Editing a nanobody against a GFA family protein

The target is a GFA family protein from Actinomycetota, or possibly one domain of it. Its site spans strands, loops and a short helix, mixing hydrophobic side chains with acidic ones.

Target sequence: MAAREASCHCGQLRLEVAGDPFVVSMCHCLACKRRIGSAFGMQAAFTPDQVQIVGSFSDYLRVSDEADRKEHVFHFCPDCGSQVFYTEPDEPDLVVVSVGAFADSSFLPPTESGYDSRRHPWLAVPATIERHDGQ

Starting nanobody: QVQLVESGGGLVQAGGSLRLSCAASGSTIIFNVMGWYRQAPGKQREVVATSYDTGGTKYADSVKGRFTISRDNDKNTVDLQMNNLKPEDTADYYCRAVDFPGLYGPYDYWGQGTQVTVSS

Backbone model:
Amino acid sequence: MAAREASCHCGQLRLEVAGDPFVVSMCHCLACKRRIGSAFGMQAAFTPDQVQIVGSFSDYLRVSDEADRKEHVFHFCPDCGSQVFYTEPDEPDLVVVSVGAFADSSFLPPTESGYDSRRHPWLAVPATIERHDGQ
Amino acid sequence: QVQLVESGGGLVQAGGSLRLSCAASGSTIIFNVMGWYRQAPGKQREVVATSYDTGGTKYADSVKGRFTISRDNDKNTVDLQMNNLKPEDTADYYCRAVDFPGLYGPYDYWGQGTQVTVSS
């Protein structure tokens, strides 16, 4: 099985990951842009069985503006501020890792693009990517 | 479309055993997650056991060592072997299956439930 490691900038928060994610997604929602400080978000989703967490992290709870009021708990390194992964209280079988935290240019490409209507007009995505306007 | 049907519930004396089975119909996909939840009267539904498509399993602390979850991907079933049953295990037991097609629309499916009553 493939083994991967995601980490915060300073290295104390690490996720040891076995196997492939079941999806790799782009997100263009404004909240993701603010959270990451990037023109878009990139996430890879795993089940908890695939992930071992090493180090400490602080939490930030966000309630979605969407009608479902979905809760996301973002986990970030208290020492350097990097957000490495998030979880959803209502979906305990989901662990979502920031693709950038793998620091690996060969990481799997995204297959979906969320909140695509908010994508910067100069940003191209693969022609075959599945596009969504919301959650 | 996808339907989950539980079976195997019933009345059993404390210390006894039951085996619950859940069959998924309407799809041949291998679910990312299959599992068992339970709900006792007046309480919130809680996770009992989870089986991941990677082969991993997870159990609630209250059932570790007594319950065993197993799945058969060829039959699209998930079973829960419950040994050394206690009155506290009395509940409606529900099968859950999850297929994550993407972050923007995960699908989960629930069965209708099967009653387990453990008499003292």

Every structure and binding outcome here is computed rather than measured. Numbering runs sequentially along each chain. Edits always belong to the nanobody, and each trial is compared with the parent sequence, the best design so far.

Could Gly56Phe/Phe100Tyr, in CDR2 and CDR3, boost predicted binding? The starting nanobody has no reliable placement on the target, so neither residue has known contacts. Prediction: No, it likely reduces binding. The variant cannot be placed either, leaving the decline unexplained.

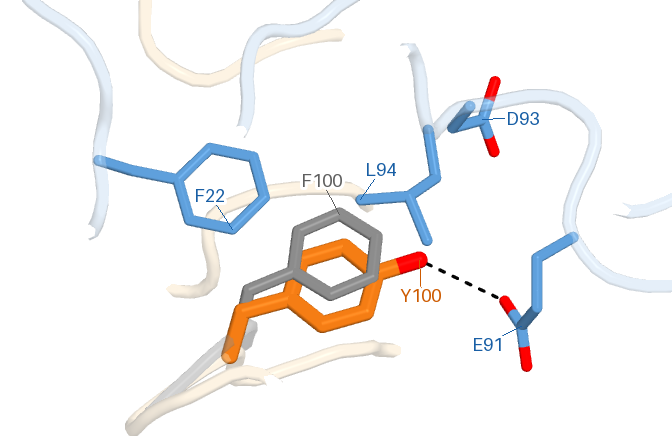
Phe100Tyr with target Phe22, Glu91, Asp93 and Leu94, showing the old side chain in gray, the new in orange and the target's residues in blue. Only one of the repeated predictions is pictured each time, with dashes for its possible hydrogen bonds; some don't hold up in repeat predictions, and the text doesn't count them.

Suppose the budget covers only predicted improvements. Does Arg96His, at a CDR3 position with no established partners yet, qualify? Prediction: It doesn't; expected binding goes down. The pose stays uncertain, but histidine is mostly neutral, so losing the positive charge may matter.

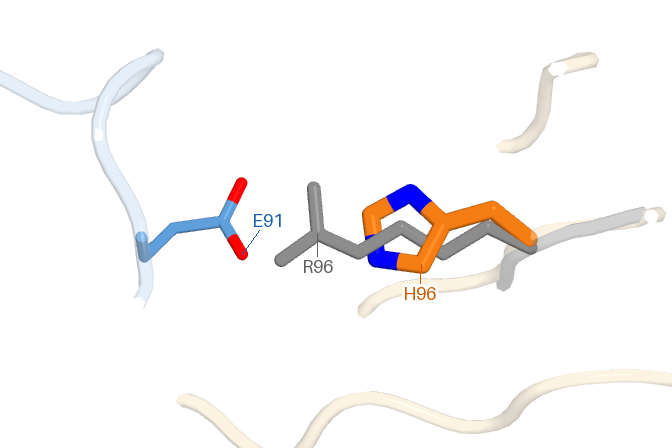
Arg96His with target Glu91, the old binder overlaid on the new pose.

How does predicted affinity change with Tyr52Asn/Phe100Ser, which replaces CDR2 and CDR3 residues whose contacts are unresolved? Prediction: Modelled affinity falls. Two aromatic rings are gone, but without a dependable pose, neither loss can be tied to the result.

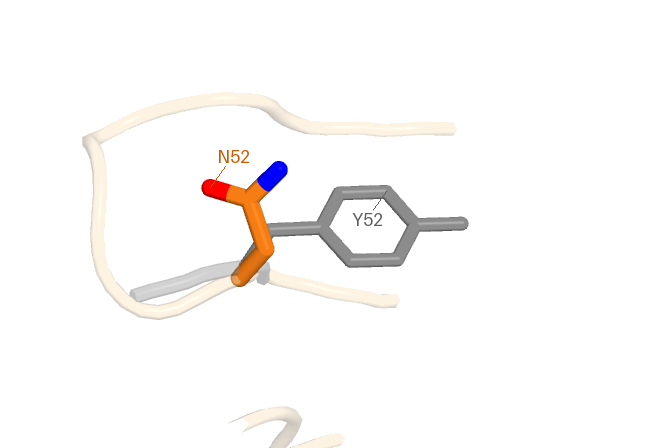
Tyr52Asn, the old binder overlaid on the new pose, with no target residue near enough to draw.

Does Tyr104Phe/Gly105Ser, in the still unplaced CDR3, cost anything in predicted binding? Prediction: No, it gains modelled binding, and both edits enter the parent sequence. A credible pose emerges, with Phe104 against target Ser25, Cys27, Glu112, Gly114, Tyr115, His132 and Gln135, and Ser105 grazing His132. Removing the tyrosine hydroxyl may ease burial of the ring, or serine may steady the loop; the trial cannot separate them.

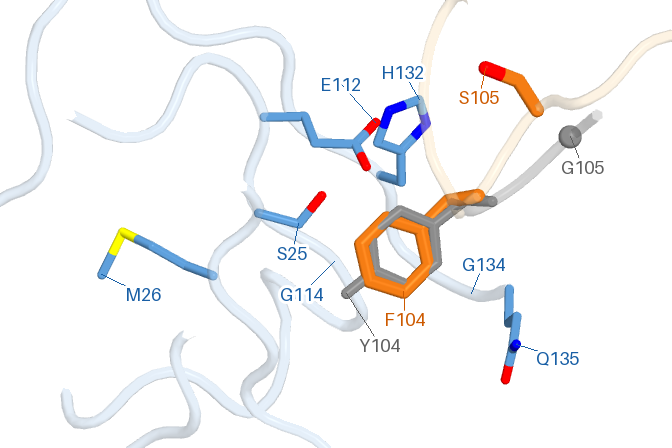
Tyr104Phe/Gly105Ser with target Ser25, Glu112, Gly114, His132 and Gln135.

Would Asn32Pro/Ser105Asn strengthen the modelled grip? Asn32, in CDR1, brushes target Phe22, as Ser105 does His132. Prediction: No, expected binding stays roughly where it was, and the parent sequence stands. Both new residues rest more fully on those partners, but binder Phe100 leaves target Glu91, possibly cancelling any benefit.

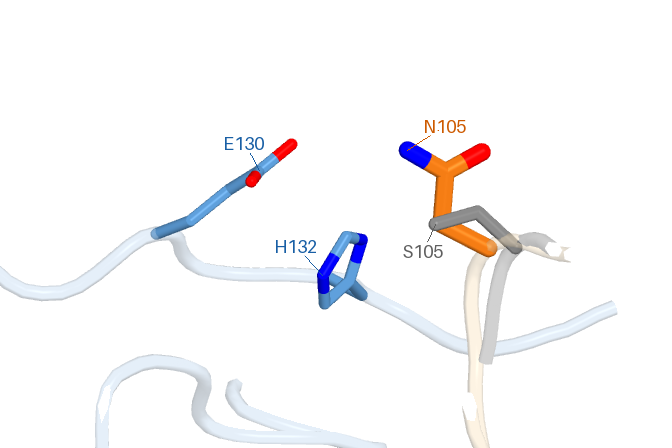
Ser105Asn with target Glu130 and His132.

Is Phe104Trp a gain, a loss or neutral for predicted binding? Phe104 occupies the patch around target Ser25 and Gly114. Prediction: Neutral, so phenylalanine stays. Tryptophan keeps most of the patch but loses target Tyr115 and His132, suggesting that a larger ring fits without adding anything.

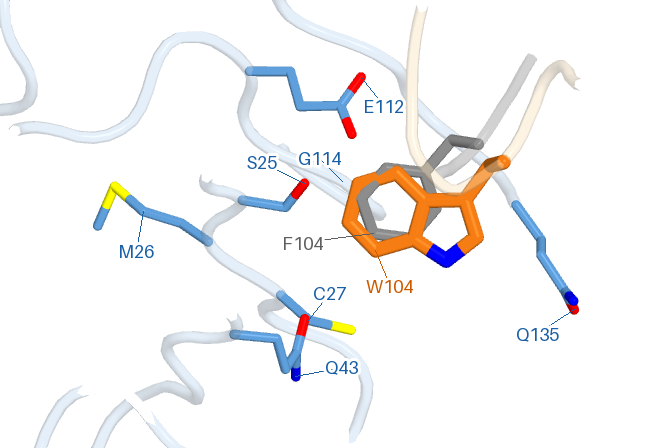
Phe104Trp with target Ser25, Cys27, Glu112, Gly114 and Gln135.

Could Leu103Phe/Phe104Leu boost predicted affinity? Beside the patch under Phe104, Leu103 lies on target Ala45, Leu94 and Val96, its backbone hydrogen bonding to Glu112. Prediction: No, it likely reduces binding sharply. No reliable pose remains. Both positions are still hydrophobic, so shape probably matters, though either edit could be responsible.

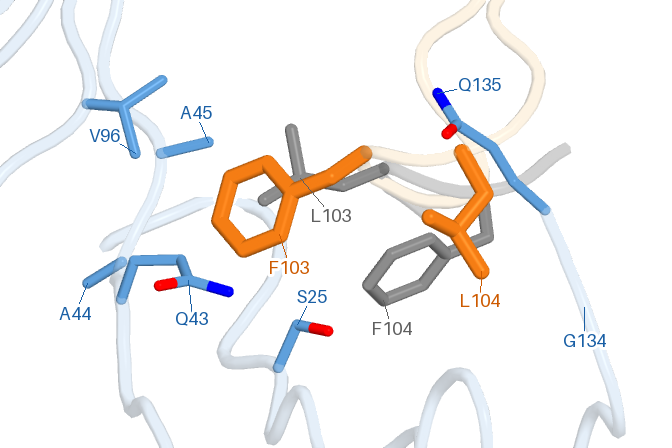
Leu103Phe/Phe104Leu with target Ser25, Ala45, Val96 and Gln135.

Does Pro106Arg earn a place on a budget reserved for predicted gains? This CDR3 proline has no consistent contact with the target. Prediction: It does; computed binding goes up, and the edit is carried forward. Arg106 forms a salt bridge with target Glu88, which apparently outweighs repulsion from the target's nearby Lys70.

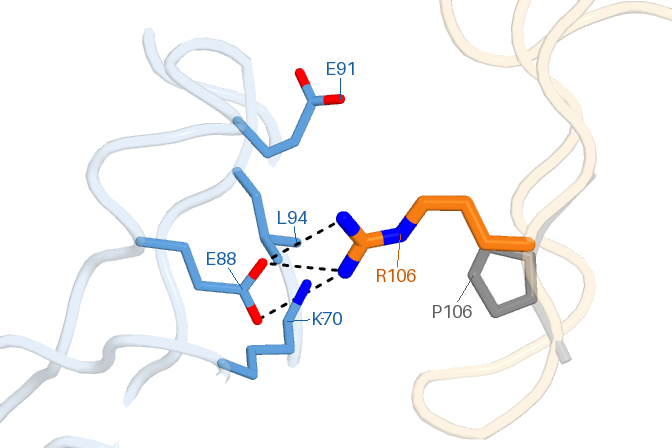
Pro106Arg with target Lys70, Glu88, Glu91 and Leu94.

What happens to predicted affinity with Asn32Ser/Gly102Asp? Asn32 skims target Phe22, while Gly102, in CDR3, lightly contacts target Val23 and Glu112. Prediction: Modelled affinity falls steeply. The pose becomes uncertain. Aspartate may be repelled by Glu112, although the edit at position 32 could also contribute.

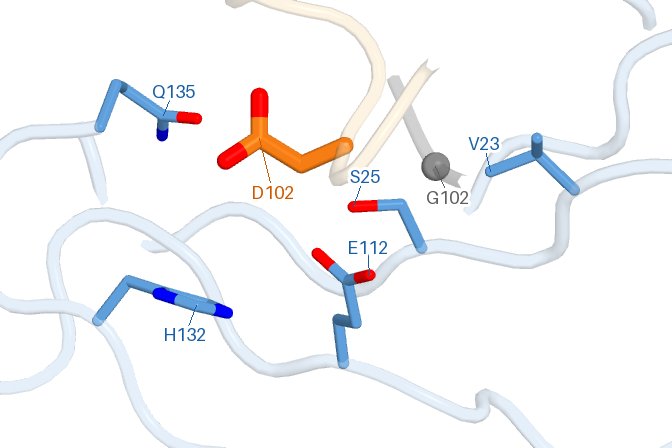
Gly102Asp with target Val23, Ser25, Glu112 and His132.

Is there a predicted cost to Phe100Leu/Ser105His? Phe100 rests on target Phe22 and Glu91, and Ser105 just reaches His132. Prediction: Yes, modelled binding weakens. His105 presses against His132 and hydrogen bonds to it, while Leu100 keeps only Phe22. Losing the ring's contact with Glu91 may outweigh the new bond.

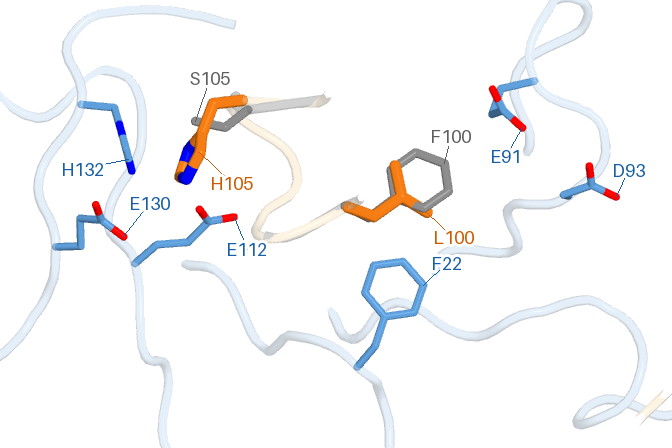
Phe100Leu/Ser105His with target Phe22, Glu91 and His132.

Would Val33Arg/Leu103Tyr tighten the predicted grip? Val33, in CDR1, sits against target Asp93, and Leu103 against target Ala45, Leu94 and Val96. Prediction: No, it greatly weakens the modelled grip. The nanobody has no trustworthy placement. Arginine may be too bulky here despite its complementary charge, but the paired edits leave the cause open.

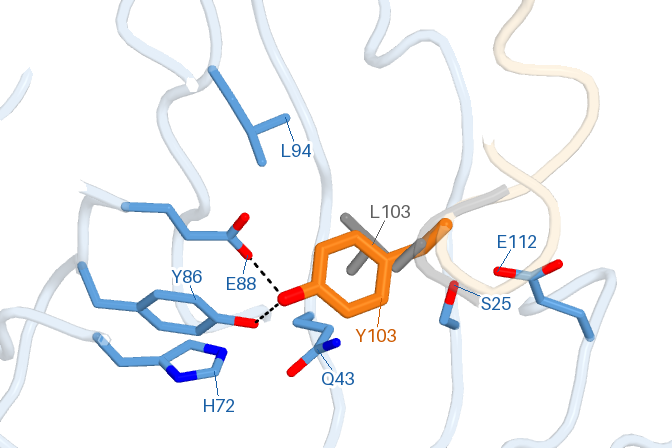
Leu103Tyr with target Ser25, Tyr86, Leu94 and Glu112.

Should Val33Ser/Gly102Ser be labelled a predicted gain, loss or neutral? Val33 leans on target Asp93, and Gly102 grazes target Val23 and Glu112. Prediction: Gain, and both serines join the parent sequence. Ser33 stays against Asp93 and hydrogen bonds to it, while Ser102 hydrogen bonds to Glu112. Binder Phe104 settles onto target Ser25 and leaves Tyr115. Small hydroxyl side chains seem to suit these carboxylates, though neither edit can claim the credit alone.

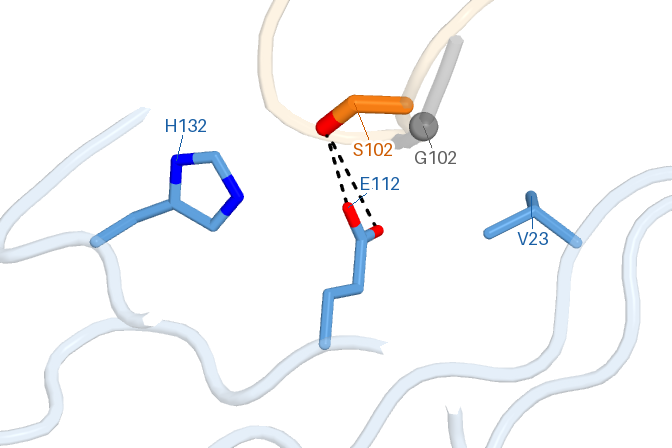
Gly102Ser with target Val23, Glu112 and His132.

Could Asn32Met boost predicted binding? Asn32 now makes glancing contact with target Phe22 and Thr47. Prediction: No, expected binding drops sharply. The pose is no longer dependable. Such light contacts do not explain so large a loss; perhaps the longer side chain crowds the interface or disturbs CDR1.

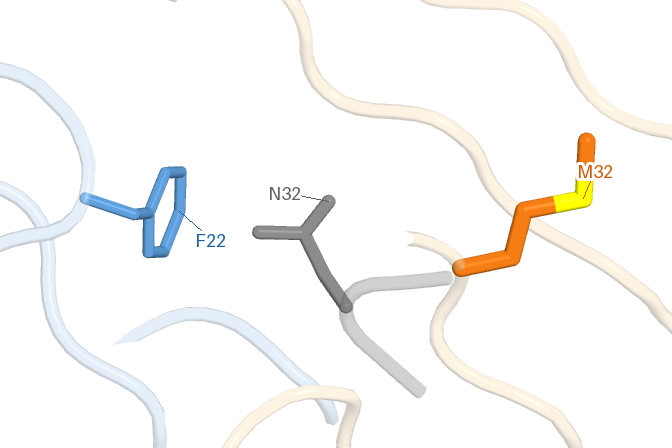
Asn32Met with target Phe22.

If only predicted improvements make the budget, does Leu103Tyr alone qualify? Leu103 currently lies on target Ser25, Leu94 and Val96. Prediction: It doesn't; computed binding is flat, and leucine stays. Tyrosine keeps the backbone bond to target Glu112 and exchanges the packing for a hydrogen bond to target Tyr86, apparently an even trade. This points to Val33Arg in the earlier paired loss, although the parent sequence has since changed.

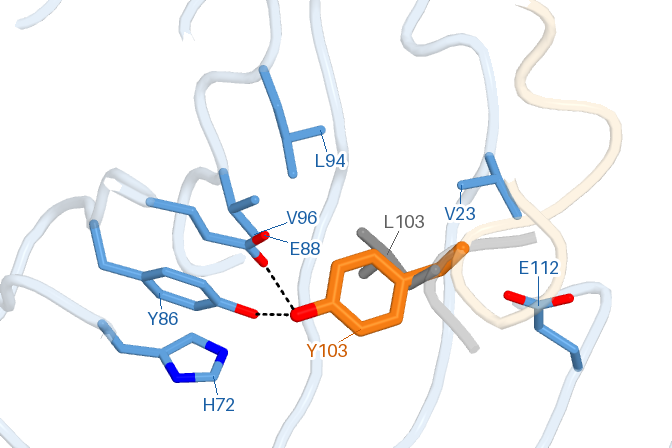
Leu103Tyr with target Tyr86, Leu94, Val96 and Glu112.

Would Asn32Tyr/Gly56Gln strengthen the modelled hold? Asn32 brushes target Phe22 and Thr47, and Gly56 skims target Asp49. Prediction: No, the expected hold is far weaker. No convincing pose survives. Both edits add bulk where other large replacements also accompany losses, so crowding at either position is plausible.

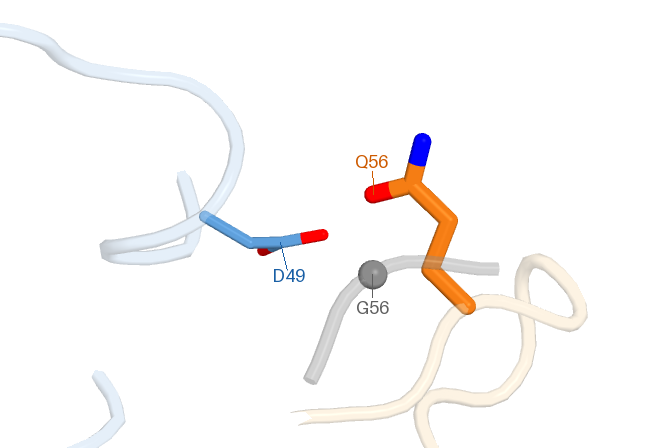
Gly56Gln with target Asp49.

The best design carries Val33Ser/Gly102Ser/Tyr104Phe/Gly105Ser/Pro106Arg. Its predicted binding is far better than the starting nanobody's, and its interface is modelled with moderate confidence.

Final sequence: QVQLVESGGGLVQAGGSLRLSCAASGSTIIFNSMGWYRQAPGKQREVVATSYDTGGTKYADSVKGRFTISRDNDKNTVDLQMNNLKPEDTADYYCRAVDFPSLFSRYDYWGQGTQVTVSS

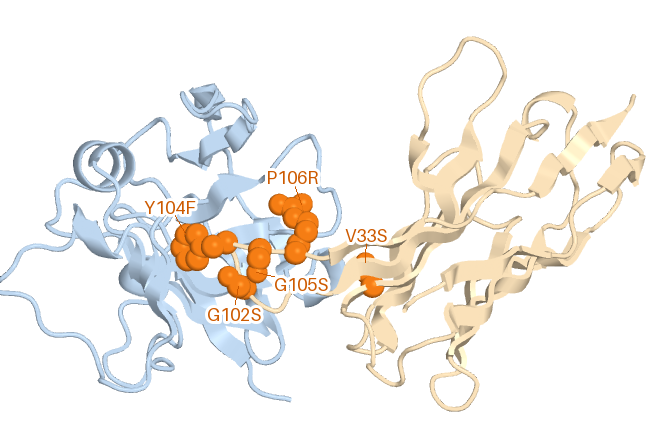
The final complex, with the target pale blue, the binder pale orange and side chains that differ from the start as orange spheres.

The predictions favor a binder that meets this target's acids with positive charges and hydrogen bond donors. Binder Arg96 forms salt bridges with target Glu91 and Asp93, and Arg106 with Glu88 and Glu91. Binder Ser33 and Tyr52 hydrogen bond to target Asp93, Thr54 to Asp49, and Ser102 to Glu112.

They also favor hydrophobic packing from CDR3: phenylalanine at 100 against target Phe22, leucine at 103 against Leu94 and Val96, and phenylalanine at 104 against Ser25 and Gly114. Tyrosine at 103 or tryptophan at 104 does about as well. The predictions argue against histidine at 96 and methionine at 32 and, less certainly because the edits come in pairs, against tyrosine at 32, bulk at 33 or 56, an acid at 102, and giving up the rings at 52, 100 or 104.